Designing a minibinder against a DUF4276 family protein

The target is a DUF4276 family protein from Pseudomonadota.

Target sequence: MTVERLVNFMRHQYYEADRLTTFVDFYGFQDANGRSASVLENEILQGLVQQGLQAHRIMPYLQMYEFEALLFSDVDKFEYVLDGWNVRVKEQLLTISQQFLTPEAINNHPSTAPSKRILNVFPAGTYSKTIHGPIIAEEIGIDTLRQRCPGFNGWIERLEQWKAMSQP

Starting binder: RRFRFVLIRIRLRRRRGRVTVKIVVEAVSEGSSSSRDSVELPFDPSSRASRRRFLRILLRYVFRFYFAAR

In silico complex, binder last:
């Protein structure tokens, strides 16, 4: 993904919505070149504003570093994997989580991505991100995700304060 | 394919004096849409309960589409 590609996608959808937002992994950007998530978000926004679109209707959001980082907000909820969940898996997930100040800091290299860390902890064939990821995230719940994940909380705060949700 | 994202469109609709919010969630890969779904629900922007229900449903769709986008 690049800033230009995301701008083009959002531009084509802008007129179909009162408000337009994204959920994009930071690791999805191959041309970040040392830019932060907030810098990339602002560049995407400015690319759309330069097309004549209104900034208050647009909220590009990048999740550090990928969505599966959020699942470390409450490792007990990995119990919903069922097969493969045990005290050793719980201890390994806690050990990973405890090495970082927040879940959103867990991953700073592709070989140590949150998704790979989770796969390496569970027995082969037991954890599936497509089956279990959504379940675990929902069981953790929005309040815990917001408390543990500053970037995610910032996105939700902007959604709550976004004037479109209080005005048509 | 490592990079995917979710595009979310939000629109308020008024029909017969009722207000609803429509959420369209679209999984996007390699510059093209791969799947899309939508949900429409009653919405009162002045009600905290209504806003919380909106966020819960929005995140359920985002989480499902983010992981299962094909």
């Amino acid at each position: 993904m690049t800033v230009e590609r995301l701008v083009n996608f959002m531009r084509h959808q802008y007129y179909e919505a009162d408000r337009l937002t994204t959920f994009v992994d930071f690791y999805g950007f191959q041309d970040a070149n040392g830019r932060s998530a907030s810098v990339l978000e602002n560049e995407i926004l400015q690319g759309l504003v330069q097309q004549g679109l209104q900034a208050h209707r647009i909220m590009p959001y990048l999740q550090m570093y990928e969505f599966e980082a959020l699942l470390f907000s409450d490792v007990d909820k990995f119990e919903y994997v069922l097969d493969g969940w045990n005290v050793r898996v719980k201890e390994q997930l806690l050990t990973i989580s405890q090495q970082f100040l927040t879940p959103e800091a867990i991953n700073n290299h592709p070989s140590t991505a949150p998704s790979k860390r989770i796969l390496n902890v569970f027995p082969a064939g037991t954890y599936s991100k497509t089956i279990h990821g959504p379940i675990i995230a929902e069981e953790i719940g929005i309040d815990t995700l917001r408390q543990r994940c500053p970037g995610f909380n910032g996105w939700i705060e902007r959604l709550e304060q976004w004037k479109a949700m209080s005005q048509p | 394919r490592r990079f995917r994202f979710v595009l979310i469109r939000i629109r308020l609709r008024r029909r017969r004096g009722r207000v609803t919010v429509k959420i369209v969630v679209e999984a996007v890969s390699e510059g093209s849409s791969s799947s899309r779904d939508s949900v429409e629900l009653p919405f009162d922007p002045s009600s905290r309960a209504s806003r919380r229900r909106f966020l819960r449903i929005l995140l359920r769709y985002v989480f499902r589409f983010y992981f299962a986008a094909r």

All structures and binding outcomes here are computational predictions, and none has been measured.

The first candidate puts lysine in place of the binder's Phe43, methionine in place of Pro45 and isoleucine in place of Phe54. It is predicted to impair binding severely. Phe43 and Pro45, both in a loop, rest against target Met165 and Ser166 respectively, and their replacements lose that hold. Position 54 has no steady contact either way. The starting design remains the current lead.

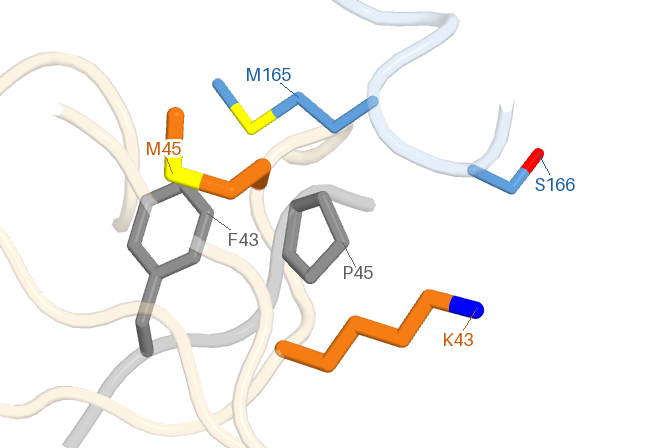
Lys43 and Met45 with target Met165 and Ser166; old side chains are gray, new ones orange and target residues blue. Dashes in these pictures mark polar contacts in a single prediction; only those that persist from model to model count as bonds in the text.

Next come tyrosine in place of Phe5, phenylalanine in place of Leu58 and isoleucine in place of Val62, for a predicted loss. On the binder's first strand, Tyr5 gives up target Leu6, perhaps because a hydroxyl suits this oily patch poorly. Both helix replacements reach target Trp155, but binder Leu59 loses it, suggesting crowding.

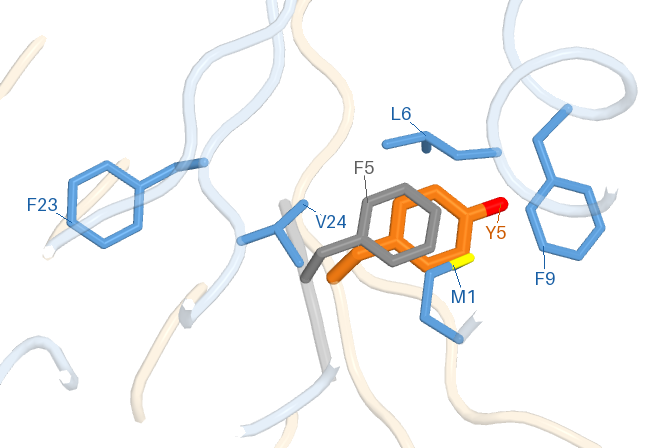
Tyrosine in place of Phe5, with target Met1, Leu6, Phe9, Phe23 and Val24.

Leucine in place of both Ile10 and Lys22 is predicted to be tolerated, leaving the current lead unchanged. Leu10 keeps the backbone hydrogen bonds to target Asp18 and Arg19 and the packing against Trp162, while adding packing against Arg19. Binder position 22 stays off the interface.

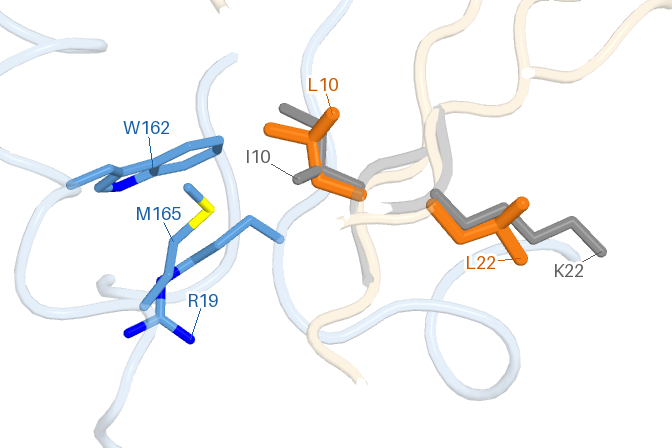
Leucines at 10 and 22, with target Arg19, Trp162 and Met165.

A candidate with leucine in place of Phe3, isoleucine in place of Leu7 and tyrosine in place of Arg52 scores level with the current lead and is not kept. Leu3 shifts toward target Asp25, Ile7 trades target Leu20 for Phe9, and Tyr52 exchanges a salt bridge to target Asp143 for packing on Ile142. These exchanges may cancel.

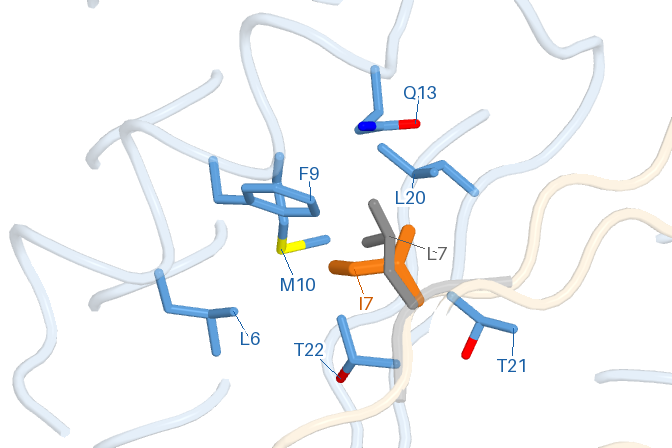
Isoleucine in place of Leu7, with target residues including Phe9, Gln13 and Leu20.

Tryptophan in place of Phe3, glycine in place of Leu58 and glutamine in place of Arg64 make little predicted difference and are left behind. Trp3 keeps target Met1 but leaves Val24, Gly28 and Phe29 for Arg5 and Phe9. Binder Leu58 and Arg64 only graze the target, which may explain why they seem dispensable.

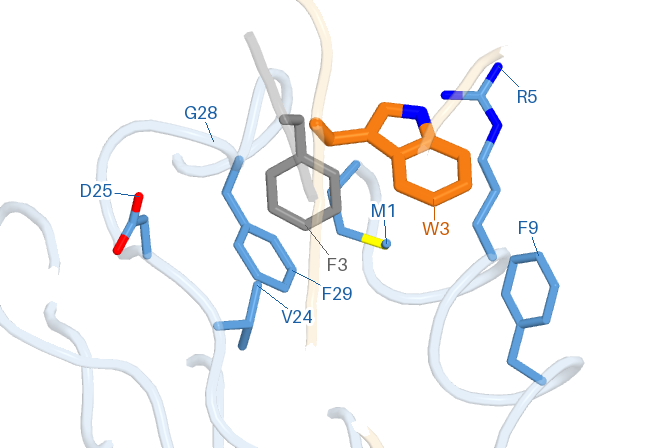
Tryptophan in place of Phe3, with target residues including Met1, Arg5 and Phe9.

Asparagine in place of Leu7, with leucine in place of Ile10, is predicted to improve binding, and this becomes the current lead. Where Leu7 packs against target Gln13 and Leu20, Asn7 hydrogen-bonds to Gln13 and lies against Phe9 and Thr22. Because Leu10 appeared earlier without benefit, the pairing of the two amide side chains is the likelier explanation.

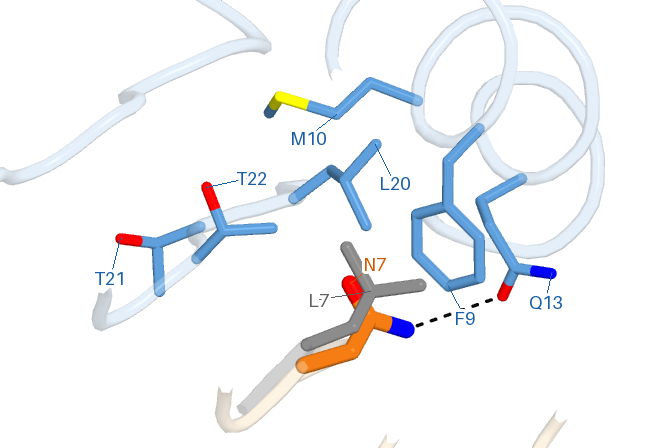
Asparagine in place of Leu7, with target residues including Phe9, Gln13 and Thr22.

Threonine in place of Leu10, valine in place of Arg52 and lysine in place of Phe63 bring a large predicted loss. No reliable bound arrangement emerges, so the new contacts are unknown. Phe63, on the binder's helix, sits against target Phe67, Ala137 and Leu145. Burying a charge there would probably be costly, though the other edits also remove interacting side chains.

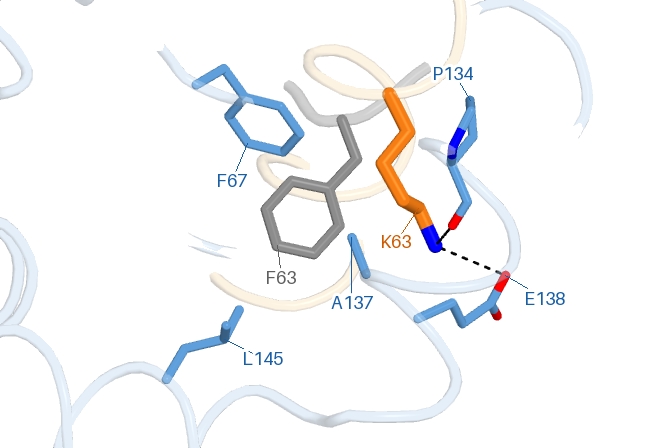
Lysine in place of Phe63, with target residues including Phe67, Ala137 and Leu145.

With serine in place of Gly31, tyrosine in place of Arg51 and leucine in place of Phe54, the candidate scores below the current lead. Tyr51 gains packing on target Trp162 and Lys163 and a hydrogen bond to the latter's backbone. Ser31 loses a glancing touch on target Phe9, and binder Val62 leaves Trp155. The contacts do not clearly explain the decline.

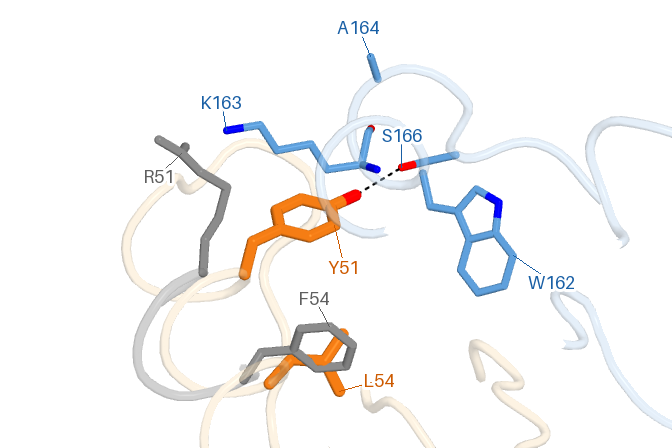
Tyr51 and Leu54, with target Trp162, Lys163, Ala164 and Ser166.

Tyrosine in place of Arg11 and tryptophan in place of Arg60 are predicted to destabilize the complex. Tyr11 keeps a hydrogen bond to the backbone of target Glu16 but loses the one to Tyr15. Trp60 cannot reproduce the salt bridge to target Glu138. Both edits remove positive charge beside a glutamate, a plausible cost.

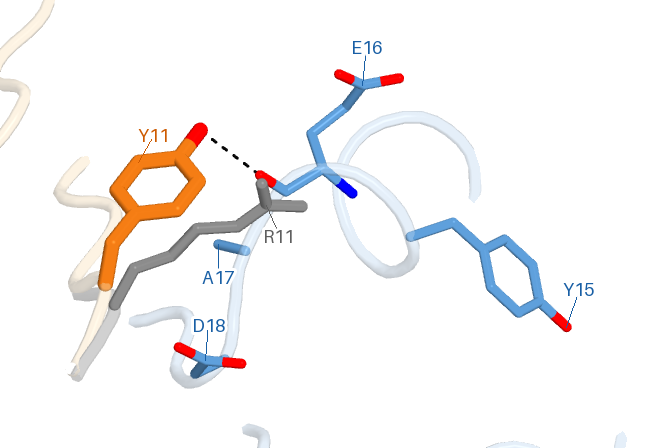
Tyrosine in place of Arg11, with target Tyr15, Glu16, Ala17 and Asp18.

Aspartate in place of Phe3 and histidine in place of Arg70 give a predicted gain and are carried forward. Asp3 gives up packing on target Val24 and Gly28 but forms a salt bridge with Arg5 and hydrogen-bonds to the Met1 backbone. Unlike Arg70, His70 holds steady contact, hydrogen-bonding through its backbone to target Lys129. Either end of the binder could be responsible.

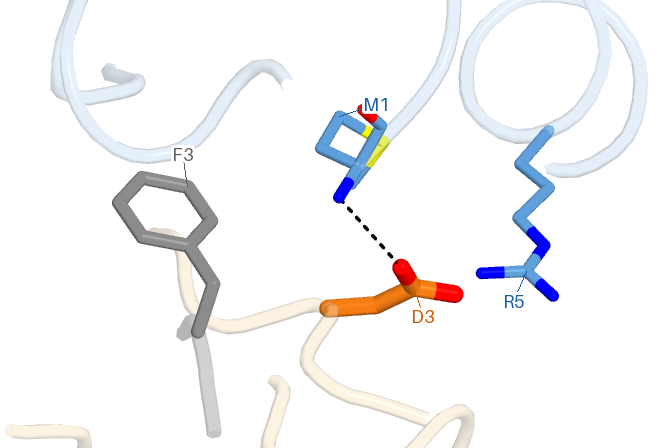
Aspartate in place of Phe3, with target Met1 and Arg5 and the old binder laid onto the new pose.

Phenylalanine in place of Leu10 and methionine in place of Glu26 leave predicted binding much as it was, so the current lead stands. The larger ring also reaches target Thr21, Leu159 and Met165, while Met26, like the glutamate, only brushes target Gln13. Binder His70 loses its bond to Lys129, possibly offsetting the extra packing.

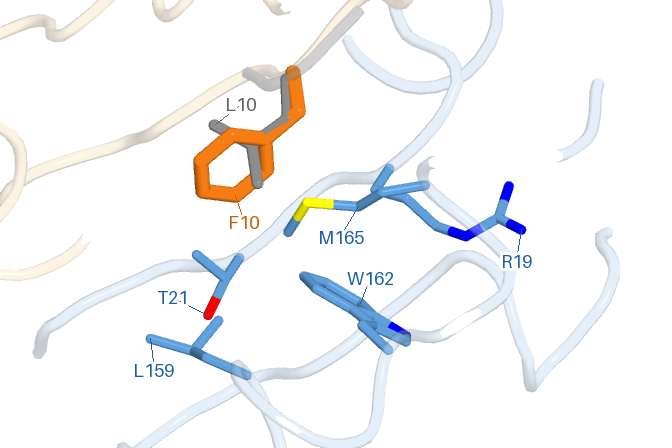
Phenylalanine in place of Leu10, with target Arg19, Thr21, Leu159, Trp162 and Met165.

Valine in place of Glu26 and serine in place of Pro42 are predicted to be very damaging. Neither position has much target contact before or after, so the effect may be indirect. Binder Asn7 loses target Phe9 and its hydrogen bond to Gln13, and binder Arg4 comes near the like-charged target Lys129.

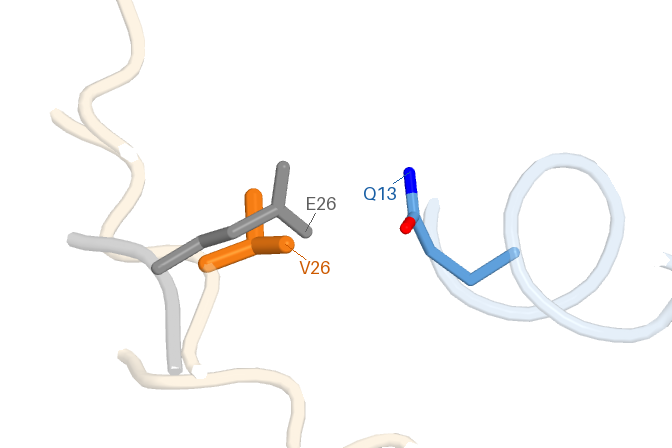
Valine in place of Glu26, with target Gln13.

Putting valine in place of Phe5 and glutamate in place of His70 scores far below the current lead. The smaller Val5 no longer reaches target Met1 or Leu6, and Glu70 loses the bond to target Lys129. Binder Asn7 again lets go of Gln13. Both replacements for Phe5 have now lost Leu6, hinting that phenylalanine fits this patch best.

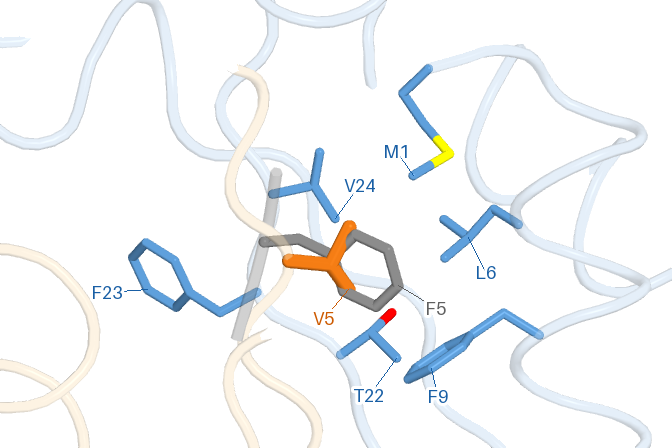
Valine in place of Phe5, with target residues including Met1, Leu6 and Phe9.

Asparagine in place of Ile8 and glutamine in place of the binder's Phe67 are predicted to impair binding sharply, and the binder sits differently. Position 8 loses its packing and backbone pairing with target Thr21. Gln67 holds only target Thr130, whereas the ring lay against target Phe67, Glu68, Lys129, Gly133 and Pro134. Both sites probably need hydrophobic bulk.

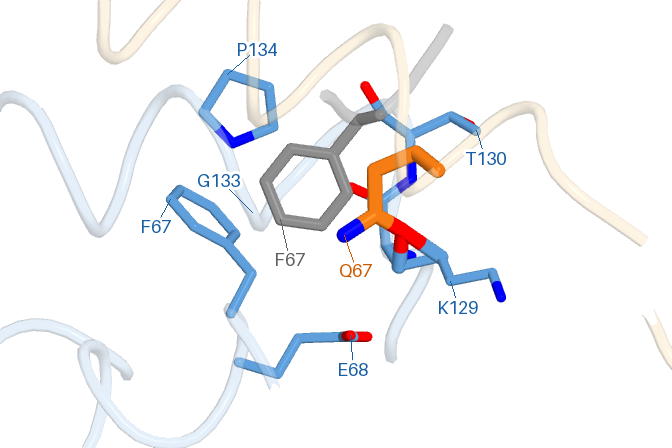
Glutamine in place of binder Phe67, with target residues including Phe67, Thr130 and Pro134.

Glutamine in place of Arg1 and aspartate in place of Ser46 are predicted to be neutral and are not adopted. Both binder loop positions lack steady target contact before and after.

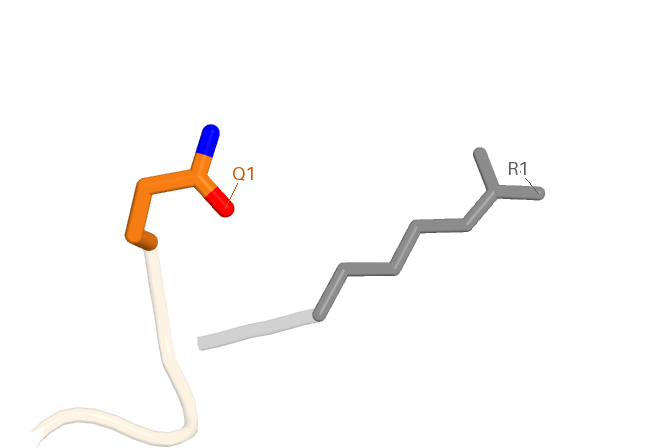
Glutamine in place of Arg1, with the old binder laid onto the new pose and no target residue close enough to draw.

Phenylalanine in place of Leu12, tyrosine in place of Phe63 and isoleucine in place of Ala68 are predicted to stabilize the complex, giving a new current lead. Phe12 preserves the backbone bond to target Asp18, and position 68 stays off the interface. Tyr63 keeps target Phe67 and Ala137 while trading Leu145 for Pro134. Binder Val62 gains target Phe23, and His70 adds a hydrogen bond to Asp25. A better-seated helix is plausible, but no edit is isolated.

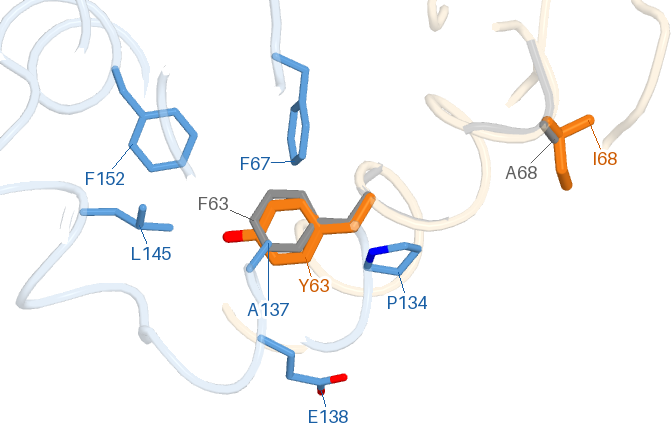
Tyr63 and Ile68, with target residues including Phe67, Pro134, Ala137 and Leu145.

This is the best design overall, with a confidently modelled interface and predicted binding far above the start. It carries Asp3, Asn7, Leu10, Phe12, Tyr63, Ile68 and His70.

Final binder: RRDRFVNIRLRFRRRRGRVTVKIVVEAVSEGSSSSRDSVELPFDPSSRASRRRFLRILLRYVYRFYFIAH

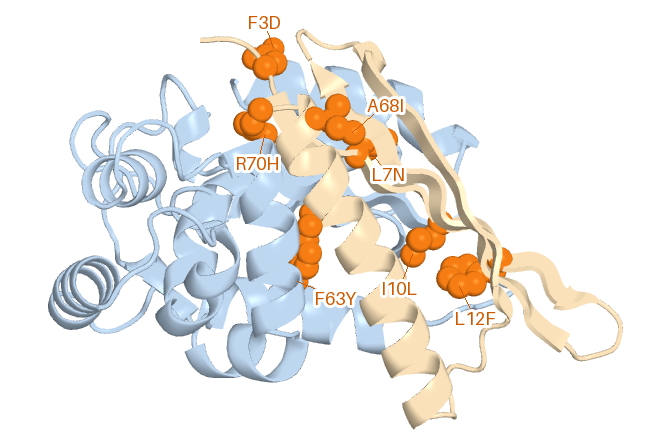
The final complex, with the target pale blue, the binder pale orange and the changed side chains as orange spheres.

The predictions favor a binder strand that pairs backbone to backbone with target Asp18, Arg19, Thr21 and Phe23. Along it, they favor phenylalanine at 5, an amide at 7 facing target Gln13, and hydrophobic side chains at 8 and 10. On the helix, they favor aliphatic residues at 55, 59 and 62 against the target surface around Ile142, Trp155 and Ile156, with aromatic rings at 63, 66 and 67 around target Phe67.

At the edges, the favored design sets Asp3 against target Arg5, Arg11 beside Glu16, Arg60 against Glu138 and His70 near Asp25 and Lys129. Because edits came in groups, these preferences are inferences. The predictions argue against shrinking Phe5, putting small polar or charged side chains at 8, 10, 63 or 67, and assuming that extra contacts help or that positions outside the interface are always free to change.